# Side-chain swaps in a nanobody against the OBGC1 OCT domain

The target was the OCT domain of OBGC1, a probable GTP-binding protein of rice chloroplasts. The site spanned helical segments, neighboring strands and nearby loops. All structures and binding effects described here were predicted by computer, and none was measured at the bench.

Target sequence: ERRAPMNEFEIFHDKGTNTWNVVGAGIERFVQMTNWQYSESLKRFQHALEACGVNKTLIKRGVKEGDTVVVGEMEMVWTD

Starting nanobody: QVQLVESGGGSVQAGGSLRLSCAASGSTFSIYNMGWYRQAPGKQRELVAAIESDGSIDYADFVKGRFTISRDNAKNTVYLQMNSLKPEDTAVYYCKAVYESGNSRLGDIRYWGQGTQVTVSS

Predicted starting complex, target first:
Amino acid sequence: ERRAPMNEFEIFHDKGTNTWNVVGAGIERFVQMTNWQYSESLKRFQHALEACGVNKTLIKRGVKEGDTVVVGEMEMVWTD
Amino acid sequence: QVQLVESGGGSVQAGGSLRLSCAASGSTFSIYNMGWYRQAPGKQRELVAAIESDGSIDYADFVKGRFTISRDNAKNTVYLQMNSLKPEDTAVYYCKAVYESGNSRLGDIRYWGQGTQVTVSS
């Protein structure tokens, strides 16, 4: 029985706070396994989000420069 | 994950001093830019002081030499020494950690603490 892959996620947009919430069990598992004290681990996490389609989906949904993107409990900022 | 816990807030008379601390639990934060922000009721959250991972420091204009930010990477703690406090310094003070990278459209990763109240009475 396979665990949920990272590319199975949903994105919810809170227009009141202009925040994009990325939710997925695979992504949350990767967040928990990431060593946040090392820049190489953070770069790998950022690339994994792009590779699994998070960046593309955000673009399709209309994300703008400076928007907040929440992944797990992590706040990230979108830049063009 | 990095969790930020502020402490050192409280009530003081104008002209007094407080020292705020922000401890990161669970990991070191030597690669993070750290900062103190404040938010008074009905106002937007504003930068007070920042100290980058390389040690560079920036202060908001209203600080005017009254506050000093510092960091101790061995203790995973950032400090804000607040002297000559004024009633307008009354606010909730928040610690922020930011990892900045130019290599991703999700380029910044940031954390906020829960905040600590500072109240300055005239």

Numbering runs sequentially along each chain. In the starting model, the binder's CDR1 met the target loop around Gln37, while CDR3 lay between the helix bearing Gln46 and the strand bearing Val77. Each candidate was compared with the parent, the best design up to that point.

## R105K/R110E

R105K/R110E, both in CDR3, gave a large predicted loss. The binder's Arg105 had packed against target Trp78 and hydrogen-bonded to Thr79, while its Arg110 had formed a salt bridge with target Glu75. A glutamate facing Glu75 might be repelled, but the complex could not be placed reliably enough to confirm this.

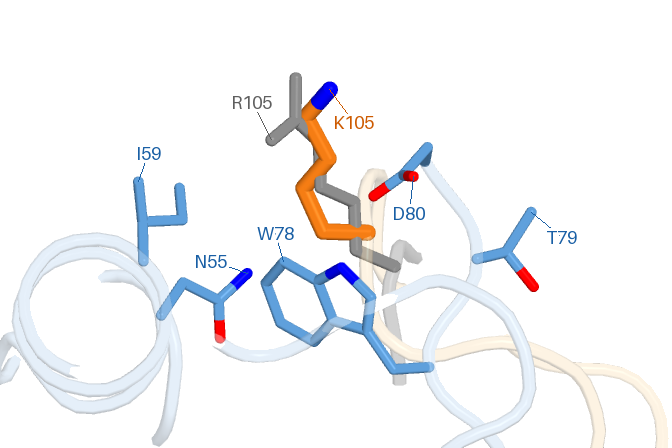
R105K near target Trp78, Thr79 and Asp80, with the old side chain gray, the new one orange and target residues blue. Each close-up shows one of several predicted models, with close polar atoms joined by dashes; the text follows the consensus of the predictions, so the two can differ.

## Y32F/R105S

The calculation strongly disfavored Y32F/R105S, and no dependable pose emerged. In CDR1, phenylalanine lacked the hydroxyl that Tyr32 offered to the backbone of target Trp36. In CDR3, serine was probably too short to cover target Trp78.

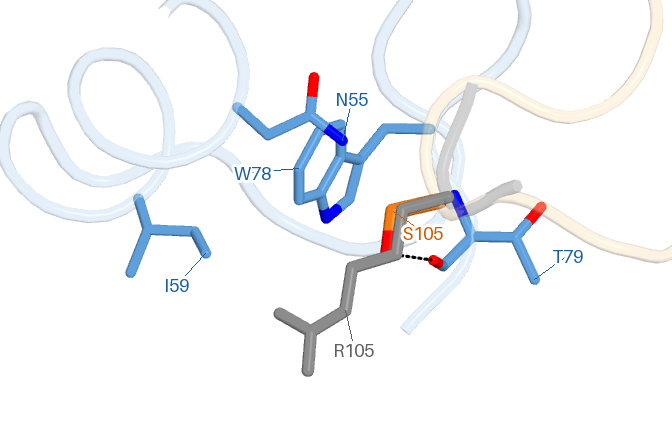
R105S beside target Trp78 and Thr79.

## I31E/N103D

I31E/N103D was inferior by the score, with an uncertain pose. Ile31 in CDR1 had rested on target Gln37, Tyr38 and Ser39, a patch where a charge may have been unwelcome. Asn103 in CDR3 had no stable contact to lose.

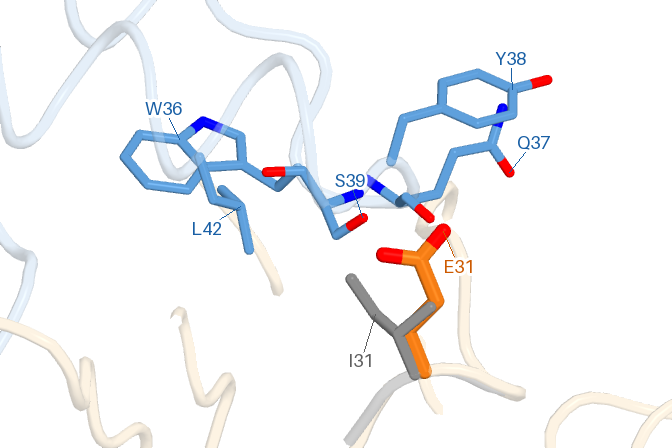
I31E, laid onto the earlier design's pose, near target Gln37, Tyr38 and Ser39.

## Y99L/Y111R

Y99L/Y111R was expected to be a much weaker binder. In CDR3, Tyr99 had leaned on target Ser39 and Leu42, and Tyr111 on target Met74. Losing both aromatic rings plausibly loosened that packing, though the model was too uncertain to show it.

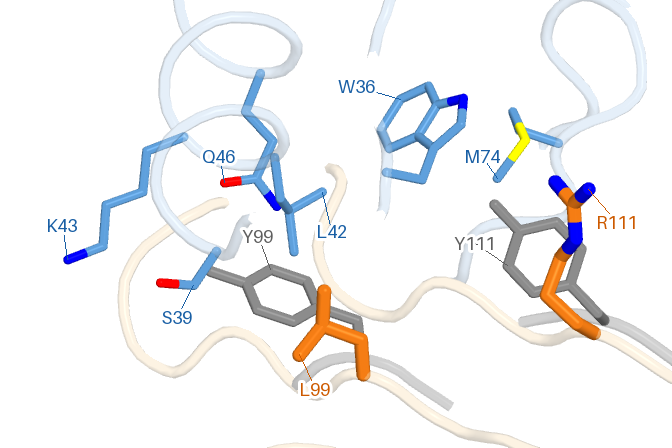
Y99L/Y111R with target Ser39, Leu42 and Met74.

## T28S/Y99I

A large predicted loss followed T28S/Y99I, again without a trustworthy pose. Serine could in principle have kept the hydrogen bonds from CDR1 Thr28 to target Gln37. Suspicion therefore fell on losing the binder's Tyr99 ring, although that swap was not isolated.

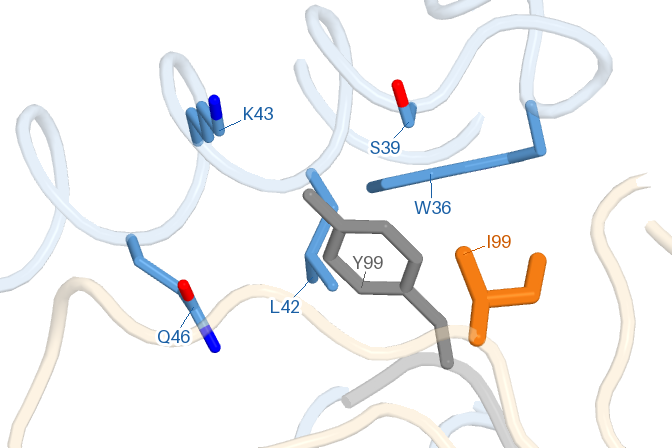
Y99I near target Ser39 and Leu42.

## G107S/D108E

G107S/D108E was favored by the calculation and became the parent. Both CDR3 positions kept their backbone pairing with target Val77. Ser107 gave up glycine's bond to target Gln46 but gained one to Thr79, perhaps securing the strand's end. The binder's Ile109 also reached target Met74, while its Arg110 lost polar links to target Thr68 and Glu75.

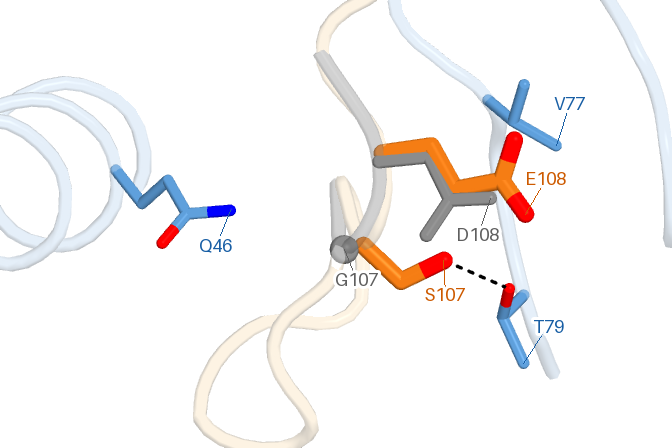
G107S/D108E alongside target Gln46, Val77 and Thr79.

## L106H

L106H alone was far inferior by the score and left no reliable pose. Leu106 in CDR3 had nestled among target Leu49, Val69, Met76 and Trp78. A flat, polar imidazole was probably a poor match for this hydrophobic pocket.

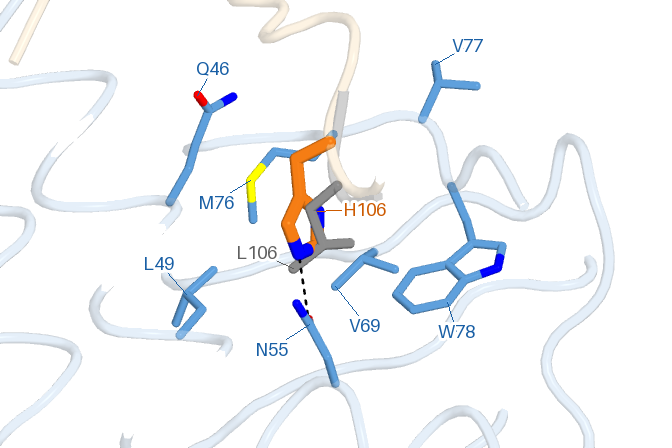
L106H among target Leu49, Val69, Met76 and Trp78.

## S101N

S101N produced a predicted gain and was carried forward. Ser101 in CDR3 had only grazed target Gln46, whereas the longer asparagine packed against it and formed a hydrogen bond, as amide pairs readily do. The binder's Arg105 also gained contact with target Asp80.

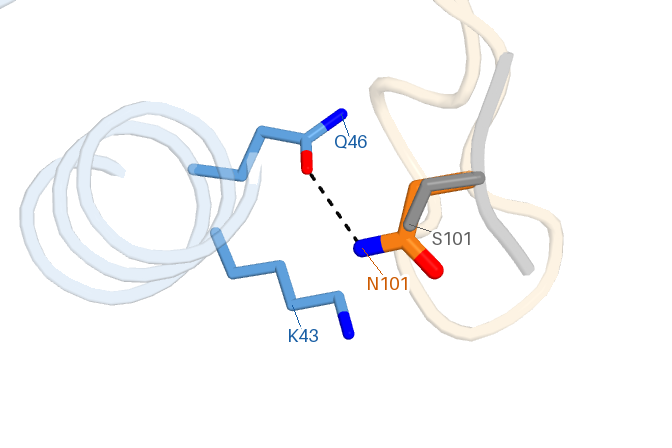
S101N near target Lys43 and Gln46.

## E100Y/E108I

E100Y/E108I left predicted binding about level, so the parent stayed. CDR3 position 100 made no lasting contact with either side chain. The binder's Ile108 kept the packing and backbone pairing with target Val77, suggesting that the main chain mattered most there.

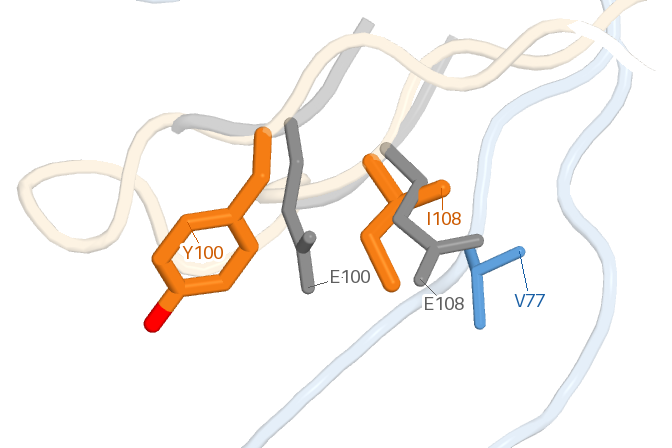
E100Y/E108I with target Val77.

## E100I/R110V

E100I/R110V was expected to be a stronger binder and replaced the parent. In CDR3, Ile100 stayed off the target. Arg110 had regained its links to target Thr68 and Glu75 in the parent's model, but Val110 dropped them, keeping the backbone pairing and packing on Glu75. Valine's preference for strands may have compensated. The binder's Leu106 also reached target Leu58.

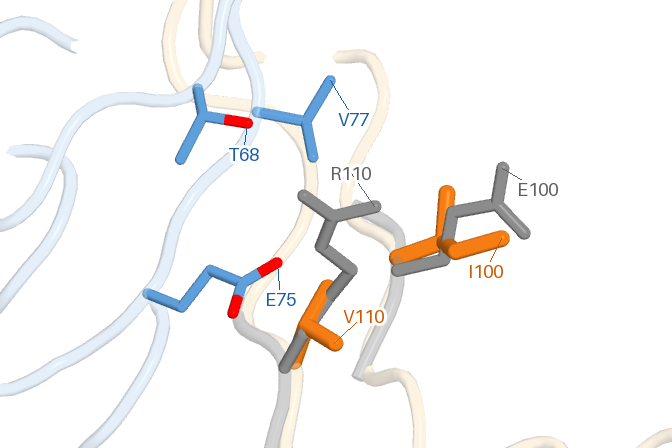
E100I/R110V with target Thr68, Glu75 and Val77.

## Y32H/I109V

Y32H/I109V was heavily disfavored by the calculation. His32 in CDR1 lost the bond to the backbone of target Trp36. The shorter Val109 in CDR3 touched target Leu42, Met74 and Met76 but no longer Trp36 or Gln46. Both swaps thus drew away from Trp36, a possible cause of the loss.

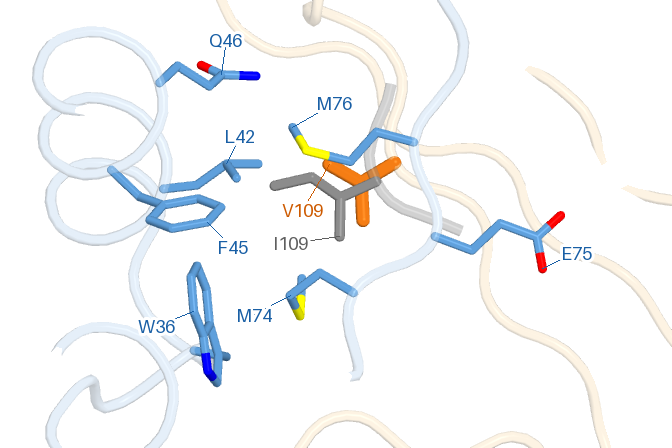
I109V among target Trp36, Leu42, Gln46 and Met76.

## S27K/Y99V/R105Q/I109T

S27K/Y99V/R105Q/I109T brought a large predicted loss and no credible pose. Ser27 in CDR1 had touched target Gln37. In CDR3, the swaps removed the Tyr99 ring, the salt bridge from Arg105 to target Asp80, and some of the hydrophobic bulk of Ile109. Their effects could not be separated.

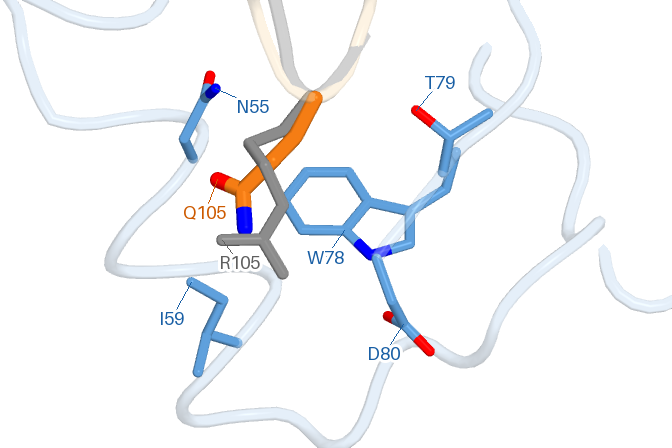
R105Q near target Trp78, Thr79 and Asp80.

## F29Y/Y32D/I57T/G102R

F29Y/Y32D/I57T/G102R was superior by the score and became the parent. In CDR1, Phe29 had made no stable contact, but Tyr29 lay across target Gln37, Tyr38, Ser39 and Leu42. It also took over the bond to the Trp36 backbone that the binder's Tyr32 had supplied, and neighboring Thr28 paired main chains with target Gln37. Asp32, Thr57 (CDR2) and Arg102 (CDR3) made no lasting target contact. Tyr29 was the likeliest contributor, though it was not tested alone.

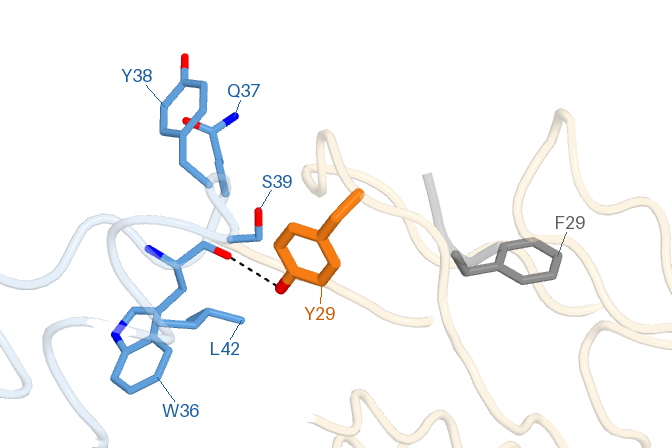
F29Y, with the old binder laid onto the new pose, beside target Trp36, Gln37, Tyr38, Ser39 and Leu42.

## Y29L/S104T/R105E/L106I

The calculation disfavored Y29L/S104T/R105E/L106I. Leu29 in CDR1 kept the packing but lost the bond to target Trp36. In CDR3, Glu105 lost the salt bridge to target Asp80 and sat near the like-charged Glu50, while Ile106 traded target Leu49 for Asn55. New hydrogen bonds, from the binder's Thr104 to target Glu50 and Asn55 and from its Glu105 to Asn55, apparently did not compensate.

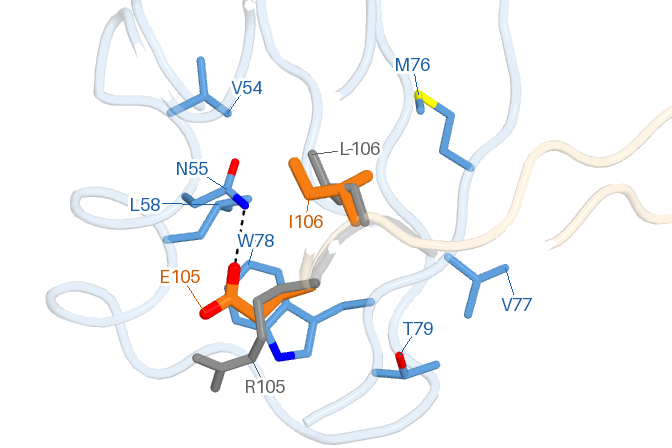
R105E/L106I near target Asn55, Leu58, Met76, Trp78 and Thr79.

## R105Y/L106D

R105Y/L106D was expected to be a far weaker binder, and its placement was unresolved. In CDR3, Tyr105 could not form a salt bridge with target Asp80, and Asp106 would have put a charge into the hydrophobic pocket, probably at considerable cost.

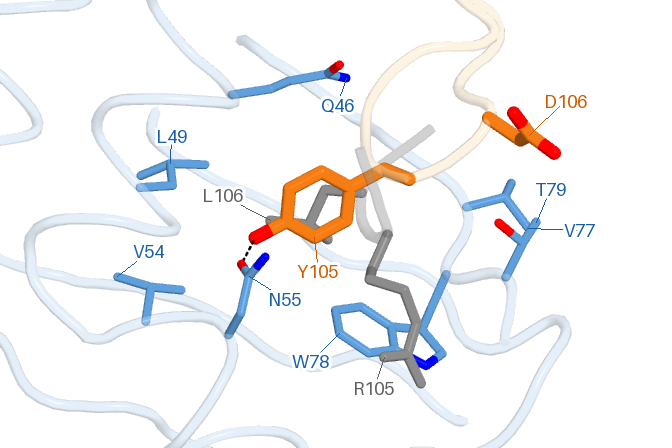
R105Y/L106D near target Leu49, Trp78 and Thr79.

## N101D/E108I

N101D/E108I caused a large predicted loss. Asp101 in CDR3 left target Gln46 and touched Lys43 instead. Nearby Ile108 held on to target Val77, but the binder's Ser107 lost its pairing there and its Leu106 slipped off target Leu49. Since E108I had appeared in a neutral candidate, N101D was the likelier cause.

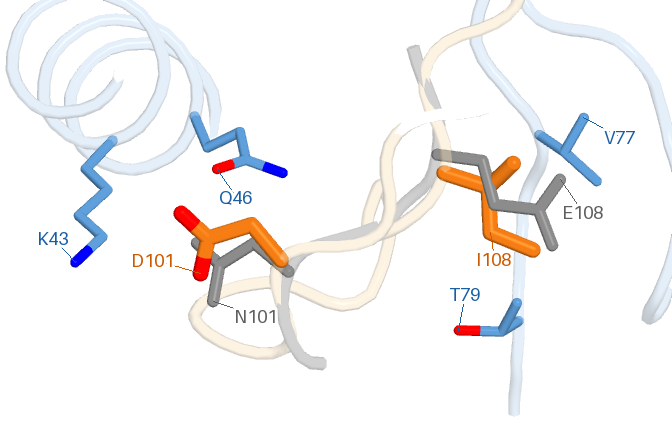
N101D/E108I with target Lys43, Gln46, Val77 and Thr79.

## The resulting design

The best design carried F29Y/Y32D/I57T/E100I/S101N/G102R/G107S/D108E/R110V. It was far superior to the start by the score, with a confidently modelled interface.

Final nanobody: QVQLVESGGGSVQAGGSLRLSCAASGSTYSIDNMGWYRQAPGKQRELVAAIESDGSTDYADFVKGRFTISRDNAKNTVYLQMNSLKPEDTAVYYCKAVYINRNSRLSEIVYWGQGTQVTVSS

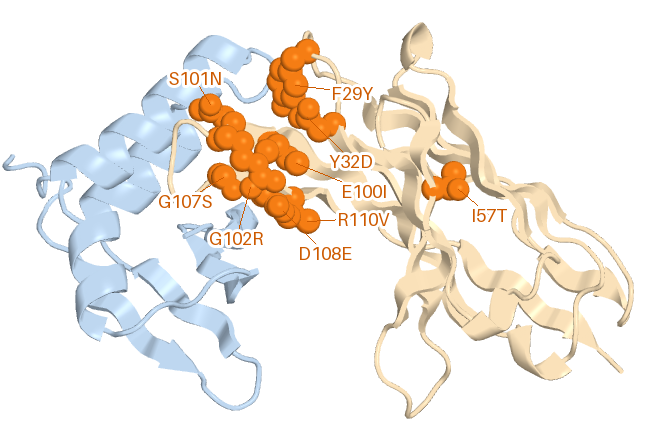
The whole final complex, with the target pale blue, the binder pale orange and side chains that differ from the start as orange spheres.

## What the predictions favor

The predictions favor a CDR3 whose backbone pairs with target Glu75, Val77 and Thr79. Along this stretch, the preferred design has Ser107 bonding to target Thr79 and valine at 110, while 108 appears more tolerant. Hydrophobic anchoring comes from the binder's Leu106, in the pocket of target Leu49, Leu58, Val69, Met76 and Trp78, and from its Ile109, against target Trp36, Leu42 and Met76.

Around that core, the calculations favor binder Asn101 for target Gln46, Arg105 for target Trp78 and Asp80, and Tyr99 for target Ser39 and Leu42. In CDR1, they favor Thr28 against target Gln37 and a tyrosine bonding to the Trp36 backbone, supplied here from position 29.

The clearest thing to avoid is a polar residue at binder position 106. Candidates with aspartate at 101, smaller side chains at 99 or 109, or any replacement of Arg105 were also disfavored, though each of these swaps came with others.